Designing a minibinder against RimP

The target is RimP from Erysipelothrix sp., a bacterial factor that helps the small ribosomal subunit mature. The sequence used here may represent just one domain.

Target sequence: MNSVEKIRELLVPIAEAHEIVINDLLWRNEGSHRILEIPIMFHDKSMDLETSSKMSGLFLEALEGSLGSDLPYDLDVCSPGAERKLNSHAEIEDEIGSHVYVKFKNPFDGRHEIYGTLSSVDEDHIKIEYLEKTRKVNLDVATDNIGLIRLAIKF

Starting binder, 82 residues: MQSVDEAVEQIARTVEADGYLPKVIAMPKRRYDDPEERERFERRFRRARKLAKLLEERGYVASAELLEDDKNVFLLFYVAPA

This is the structural model for those sequences.
Amino acid sequence: MNSVEKIRELLVPIAEAHEIVINDLLWRNEGSHRILEIPIMFHDKSMDLETSSKMSGLFLEALEGSLGSDLPYDLDVCSPGAERKLNSHAEIEDEIGSHVYVKFKNPFDGRHEIYGTLSSVDEDHIKIEYLEKTRKVNLDVATDNIGLIRLAIKF
Amino acid sequence: MQSVDEAVEQIARTVEADGYLPKVIAMPKRRYDDPEERERFERRFRRARKLAKLLEERGYVASAELLEDDKNVFLLFYVAPA
């Protein structure tokens, strides 16, 4: 697995040559597979499918030629808003009801991360509703233990 | 696990806020030759196609396509207001 910094060094020049801003570079897990998420935009913060597709091909070409990985991954190029990071208490509060991904600073409830519905937000805690098999369960997460929280849409 | 209906609602909110949603998921074609990898990717495509159909029923312009070139396989997903 290559670090995000090494990947950024490879991809930023490619994006700049095409007048594209890389908004973020994120690894996430889906079962035994990893996804490299690359939200991109034009300088005016817009994006379109043709450009997303072109950049996907260019990024894959660069990554395949330069990086070794023992784990399979998919490349996910999207507009920033669909799965944006929530960087303040206010942003989190605005997304009550949304499906989110949370990565913990310290493992909690036997987990390093969780997907679920953001069901409530208090000053010190959030509640994430998820399914354990077929049963709805709520996890009460201290805001101090949130390393990353973002919107998530399951494709 | 996000249900299809929940995903449709969240996608619609994103499009209402941002104007449209382009998304591309890609993998090298050499991995697509592995039946397990192909099935995983195609399952994702089938879900994307169902999402697009439901969004069209709600009045959005939406599509999901599976395309390939000589090196890569692409899932292309797009939603925009009517």

The site centres on the target's strand from Asp74 to Cys78, which pairs with the binder's first strand. To one side lies the target helix bearing Leu49, Ser53 and Leu60. To the other lie the target's His99 and its tail, ending at Phe155.

All structures and binding outcomes here come from a structure prediction model, and none has been measured experimentally. Mutations are always in the binder. Each mutant is built on and compared with the reference, the best design up to that point.

1. What happens when Arg44, in the third helix, changes to Val? Predicted affinity stays about the same. Arg44 forms salt bridges with the target's Glu30 and Asp74 and touches its Phe155, while valine keeps only the Phe155 contact. The salt bridges seem to add little, perhaps because water solvates these charges nearly as well. The reference stays.

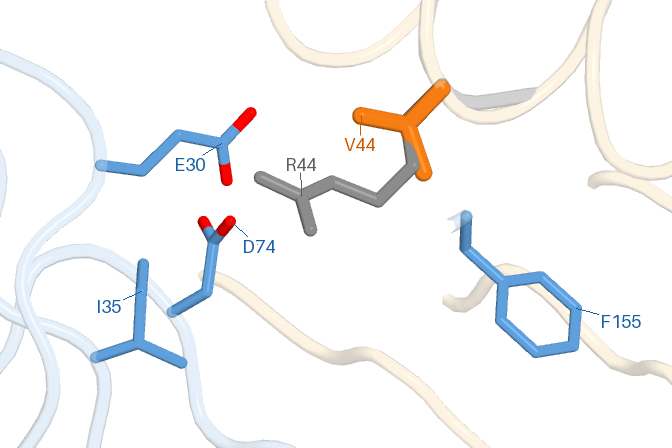
Arg44 to Val near the target's Glu30, Asp74 and Phe155, with the old side chain gray, the new one orange and target residues blue. Each close-up shows one of several predicted models, with close polar atoms joined by dashes; the discussion ignores those that don't recur across predictions.

2. What does Thr14 to Ile do in the first helix? It brings a large increase in predicted affinity. Threonine rests against the target's Ala82, whereas isoleucine reaches its Gly81, Leu151 and Ile153. Replacing a hydroxyl with more hydrocarbon probably fills this nonpolar patch better. The binder's Gln2 also shifts, hydrogen bonding with the target's Gly97 and Thr117 instead of Lys154. This mutant becomes the reference.

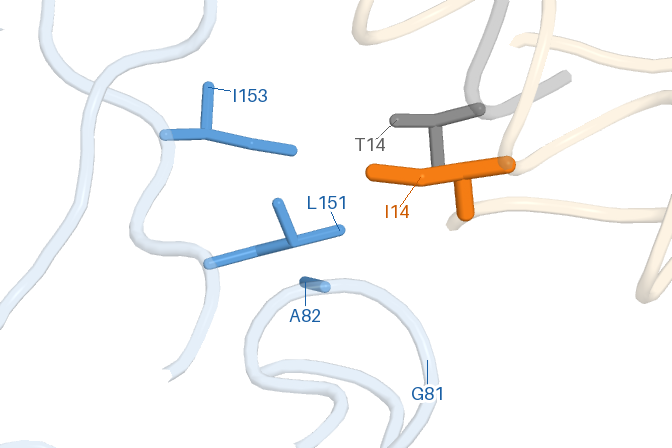
Thr14 to Ile beside the target's Gly81, Ala82, Leu151 and Ile153.

3. How does the loop mutation Lys71 to Arg fare? Predicted affinity hardly moves. Both side chains form a salt bridge with the target's Glu61, and arginine also lies against that residue. Either positive group appears adequate, and Lys71 is retained.

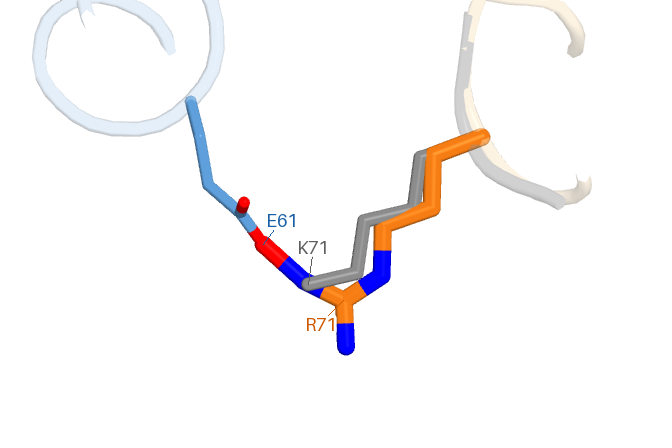
Lys71 to Arg with the target's Glu61.

4. What comes of combining Gln10 to Leu, Arg40 to Tyr and Leu76 to Val? Predicted affinity decreases sharply. In the first helix, Leu10 meets the target's Leu151 and Ile153 but cannot keep glutamine's hydrogen bond to the His99 backbone. Tyr40 turns a salt bridge with the target's Asp74 into a hydrogen bond, and Val76 still touches its Leu49. Weaker polar pairing may be responsible, though no mutation is isolated. None is kept.

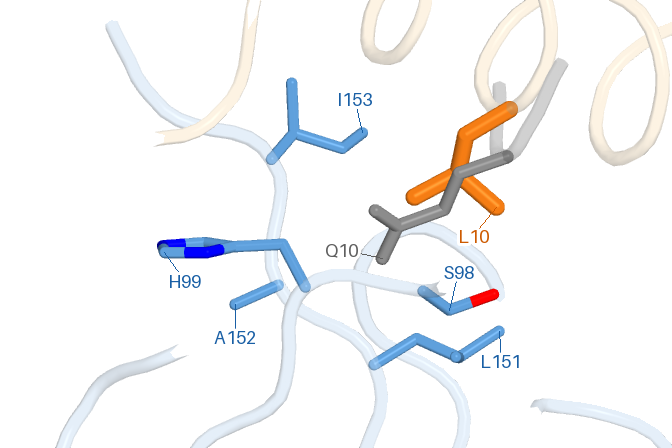
Gln10 to Leu among the target's Ser98, His99, Leu151 and Ile153.

5. Does Glu6 to Tyr, early in the first helix, make a difference? Predicted affinity is essentially unchanged. Both residues lie against the target's Gly97, so the ring finds no new partner, and the binder's Gln2 loses hold of the target's Thr117. Glu6 stays.

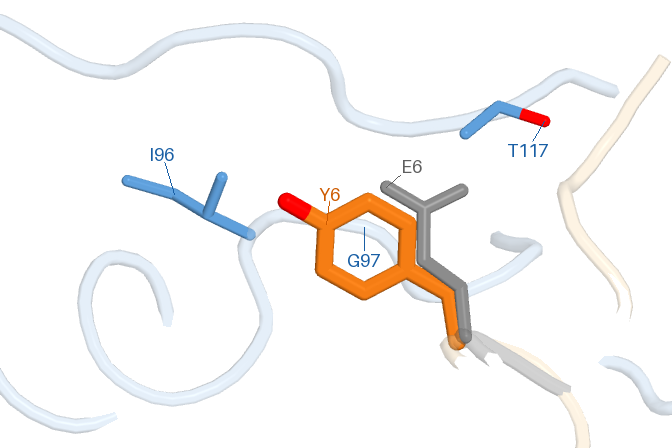
Glu6 to Tyr near the target's Ile96, Gly97 and Thr117.

6. What follows from Leu51 to Tyr in the third helix? Predicted affinity decreases. Tyrosine keeps leucine's contact with the target's Phe155 and adds a hydrogen bond to its Lys154 backbone, while the binder's Gln2 leaves the target's Gly97 and Thr117. The larger ring may fit less well beside the target's tail, but the contacts do not settle the cause. Leu51 is retained.

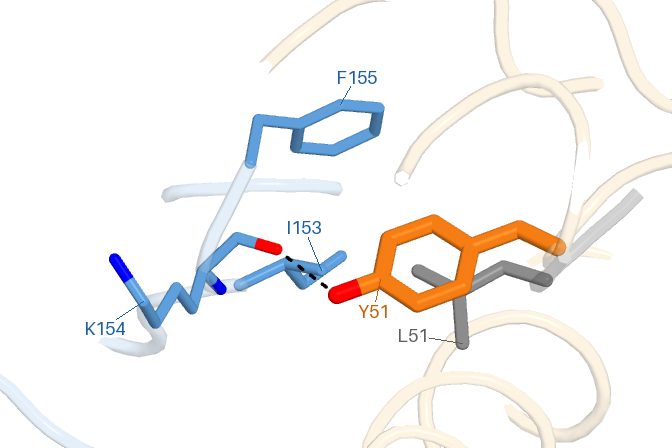
Leu51 to Tyr beside the target's Ile153, Lys154 and Phe155.

7. How do Ile14 to Thr, Leu51 to Ile and Tyr78 to Leu work together? They decrease predicted affinity. Thr14 gives up the target's Leu151 and Ile153, Ile51 still meets its Phe155, and Leu78 only grazes the Leu49 that tyrosine covered. Reversing the gain of mutant 2 is a likely cause, although the other mutations may contribute. The reference stands.

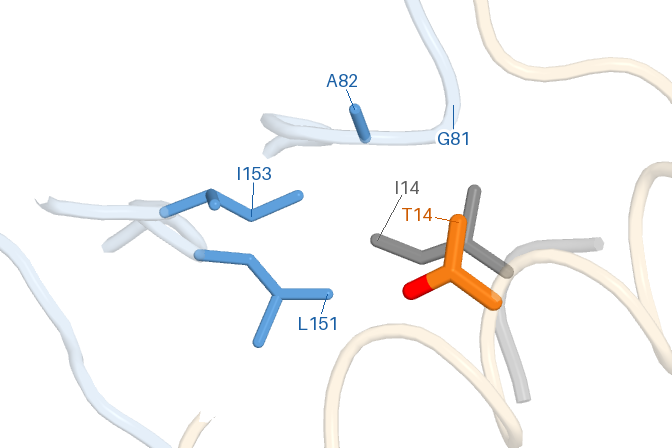
Ile14 to Thr with the target's Gly81, Ala82, Leu151 and Ile153.

8. What is the effect of Leu76 to Tyr in the third strand? The result is a decrease in predicted affinity. Leucine sits against the target's Leu49, but tyrosine leaves it and hydrogen bonds to the target's Ser53. That bond apparently does not make up for the lost nonpolar contact, so Leu76 stays.

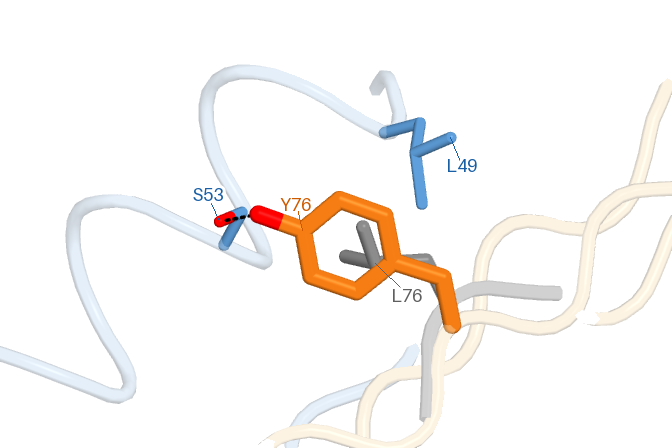
Leu76 to Tyr near the target's Leu49 and Ser53.

9. What if Leu21 to Asn, Ile25 to Lys and Leu76 to Lys are made together? Predicted affinity decreases steeply. In the first strand, Asn21 loses the target's Ala82 and Ile153, and Lys25 trades its Phe155 for salt bridges with Asp74 and Asp76. Lys76 keeps the target's Leu49 and hydrogen bonds to its Ser53. The new polar links seem a poor exchange for hydrophobic packing, though individual effects cannot be separated. All are discarded.

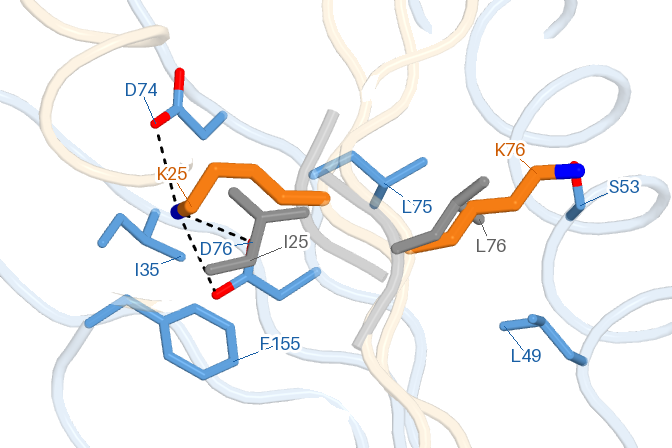
Ile25 to Lys and Leu76 to Lys with the target's Leu49, Ser53, Asp74, Asp76 and Phe155.

10. Where do Gln2 to Asn, Arg44 to Asn and Leu75 to Trp lead? There is a large decrease in predicted affinity. Near the binder's N-terminus, the shorter Asn2 lets go of the target's Gly97, His99 and Thr117. Asn44 loses both the salt bridges and the target's Phe155. Trp75 touches that ring as leucine did, while the binder's Ile25 loses it. Disturbed packing around the ring could matter, but so could position 2. The reference is unchanged.

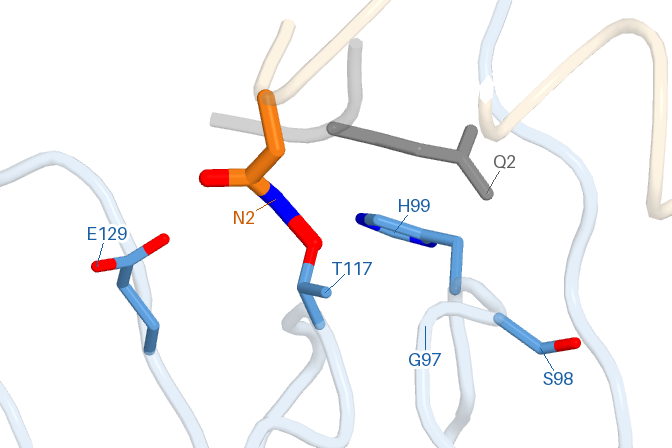
Gln2 to Asn near the target's Gly97, His99 and Thr117.

11. How does the design respond to Asp18 to Lys in the first helix? Predicted affinity decreases markedly. Aspartate only brushes the target's Gly81, and lysine has no lasting partner. The binder's Gln2 shifts too, but does so in milder mutants as well, so the contacts do not explain a loss this large. Reversing the charge might unsettle the binder itself. Asp18 stays.

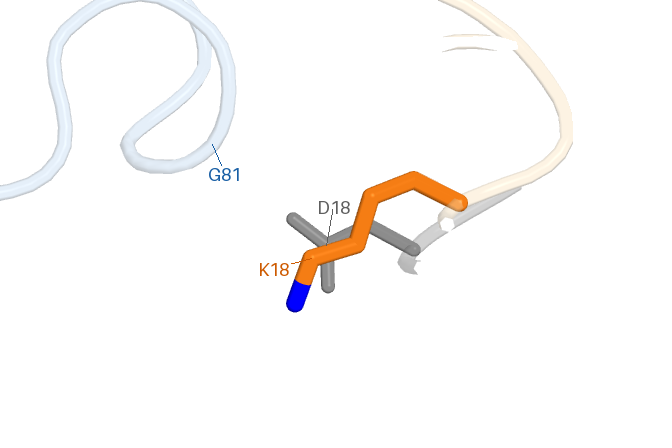
Asp18 to Lys with the target's Gly81.

12. What results from Pro22 to Ile, Arg30 to Lys and Arg44 to Lys? Predicted affinity increases. In the first strand, Ile22 keeps proline's contacts with the target's Met47, Asp48 and Leu49 and adds a hydrogen bond through its backbone to the target's Ser79. Lys30 exchanges a salt bridge with the target's Glu64 for a hydrogen bond to its Ser69. Lys44 keeps the target's Glu30 and Phe155 but releases Asp74. Isoleucine has the backbone NH that proline lacks, which plausibly helps, though the gain belongs to the set. This mutant becomes the reference.

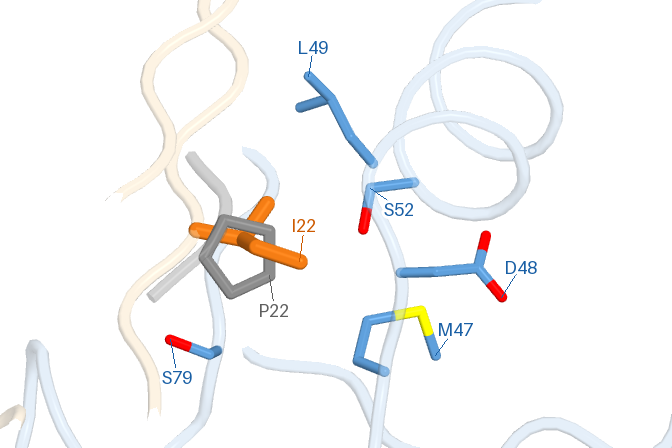
Pro22 to Ile beside the target's Met47, Asp48, Leu49 and Ser79.

13. What do Glu6 to Arg, Arg47 to Asn and Leu76 to Asn do in combination? They leave predicted affinity about level. Arg6 eases away from the target's Gly97, and Asn47 loses a hydrogen bond to its Lys154 backbone but keeps Phe155. Unlike tyrosine in mutant 8, Asn76 bonds to the target's Ser53 while staying on Leu49, which may be why it is tolerated here. The reference stays.

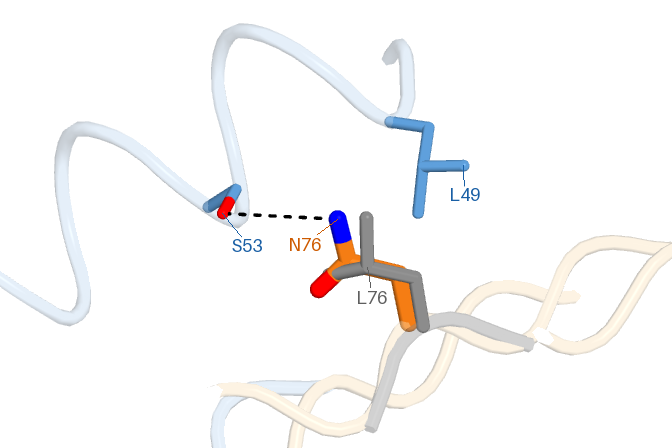
Leu76 to Asn with the target's Leu49 and Ser53.

14. How about Ala26 to Trp, Lys44 to Met and Arg47 to Phe? No real change in predicted affinity appears. Trp26 preserves the strand pairing with the target's Leu75 and spreads over its Leu60, Leu71 and Asp74. Met44 and Phe47 keep the target's Phe155 but lose polar links to its Glu30 and Lys154, respectively. Gains and losses may cancel, or all may be small. None is carried forward.

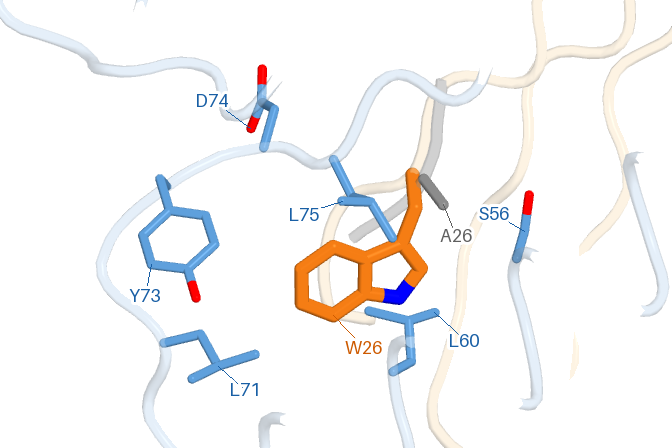
Ala26 to Trp among the target's Leu60, Leu71, Asp74 and Leu75.

15. What happens with Leu21 to Phe? Predicted affinity holds steady. Phenylalanine keeps the target's Ala82 and reaches its Ile153 and Phe155, but the binder's Ile14 loses the target's Leu151 and Ile153. The two side chains may compete for the same space. Leu21 is retained.

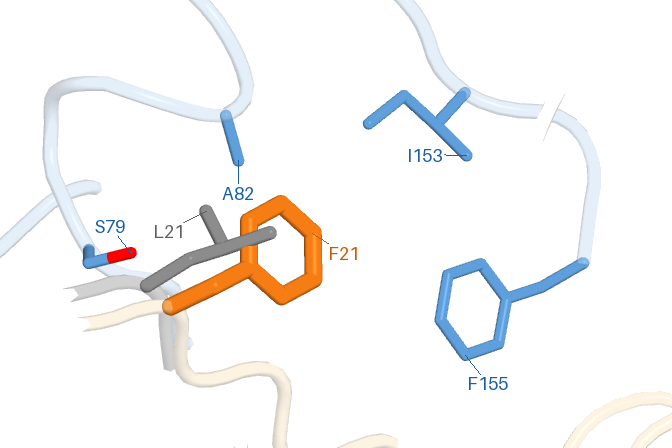
Leu21 to Phe near the target's Ala82, Ile153 and Phe155.

16. What is the outcome of Ile14 to Asn, Val24 to Leu and Ile25 to Leu? Together they decrease predicted affinity. Asn14 only skims the patch that isoleucine filled. Leu24 keeps valine's contacts with the target's Ser52, Ser53 and Val77, and Leu25 stays on its Phe155 while moving from Asp74 to Asp76. The polar residue at 14 is the likeliest cause, in line with mutants 2 and 7, but is not tested alone. The reference stands.

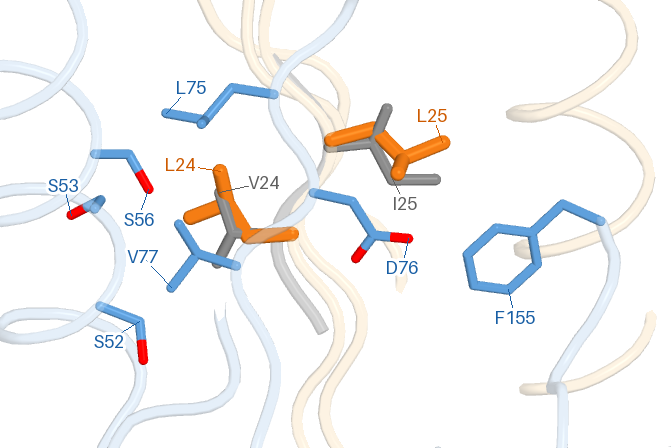
Val24 to Leu and Ile25 to Leu with the target's Ser52, Ser53, Asp76, Val77 and Phe155.

17. What does Gln10 to Ala do? Predicted affinity decreases. Glutamine hydrogen bonds to the backbone of the target's His99 and Ala152 and lies against its Ser98 and Ile153, while alanine keeps only a faint touch on Ser98. This position seems to need both reach and a polar tip, which also fits the leucine in mutant 4. Gln10 stays.

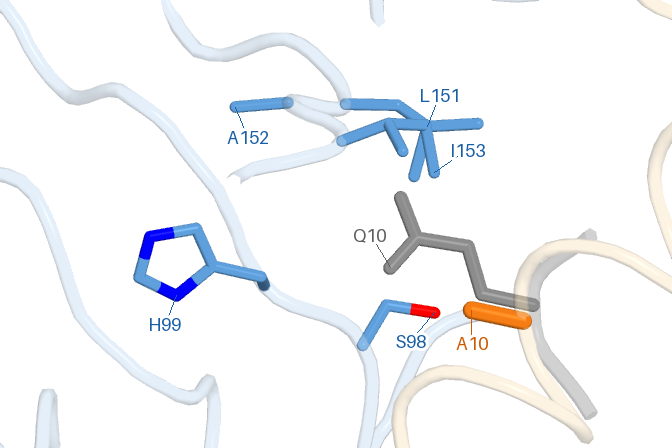
Gln10 to Ala with the target's Ser98, His99, Ala152 and Ile153.

The best design overall is mutant 12, which carries Thr14 to Ile, Pro22 to Ile, Arg30 to Lys and Arg44 to Lys. Its predicted affinity is far higher than that of the starting binder, and its interface is modelled with confidence.

Final binder: MQSVDEAVEQIARIVEADGYLIKVIAMPKKRYDDPEERERFERKFRRARKLAKLLEERGYVASAELLEDDKNVFLLFYVAPA

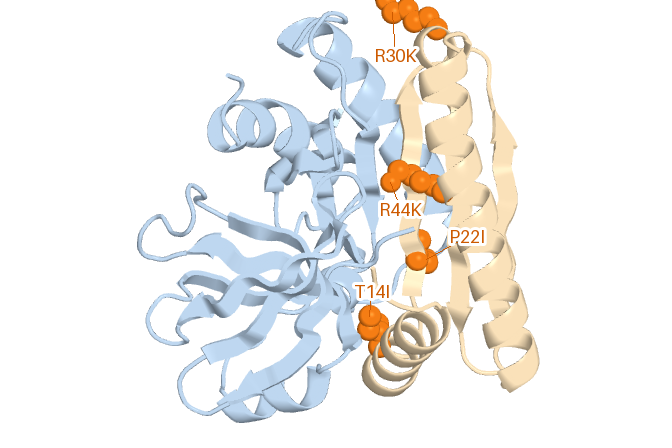
The final complex, with the target pale blue, the binder pale orange and side chains that differ from the start as orange spheres.

What does this target want from a binder? The predictions favor a strand whose positions 22, 24 and 26 pair with the backbone of the target's Ser79, Val77 and Leu75, possibly best without proline at 22. The clearest side-chain preference is for hydrophobic isoleucine at binder position 14, against the target's Leu151 and Ile153, with glutamine at 10 bonding to the target backbone nearby. The favored designs also surround the target's Phe155 with nonpolar binder residues such as Ile25, Leu51, Leu75 and Phe77, and keep position 76 in touch with the target's Leu49.

Binder positions 6 and 71 tolerate the changes tried, and the salt bridges at 44 appear dispensable. The predictions weigh against polar residues at 14, alanine at 10, tyrosine at 51 or 76, lysine at 18, and giving up hydrophobic packing for extra polar links.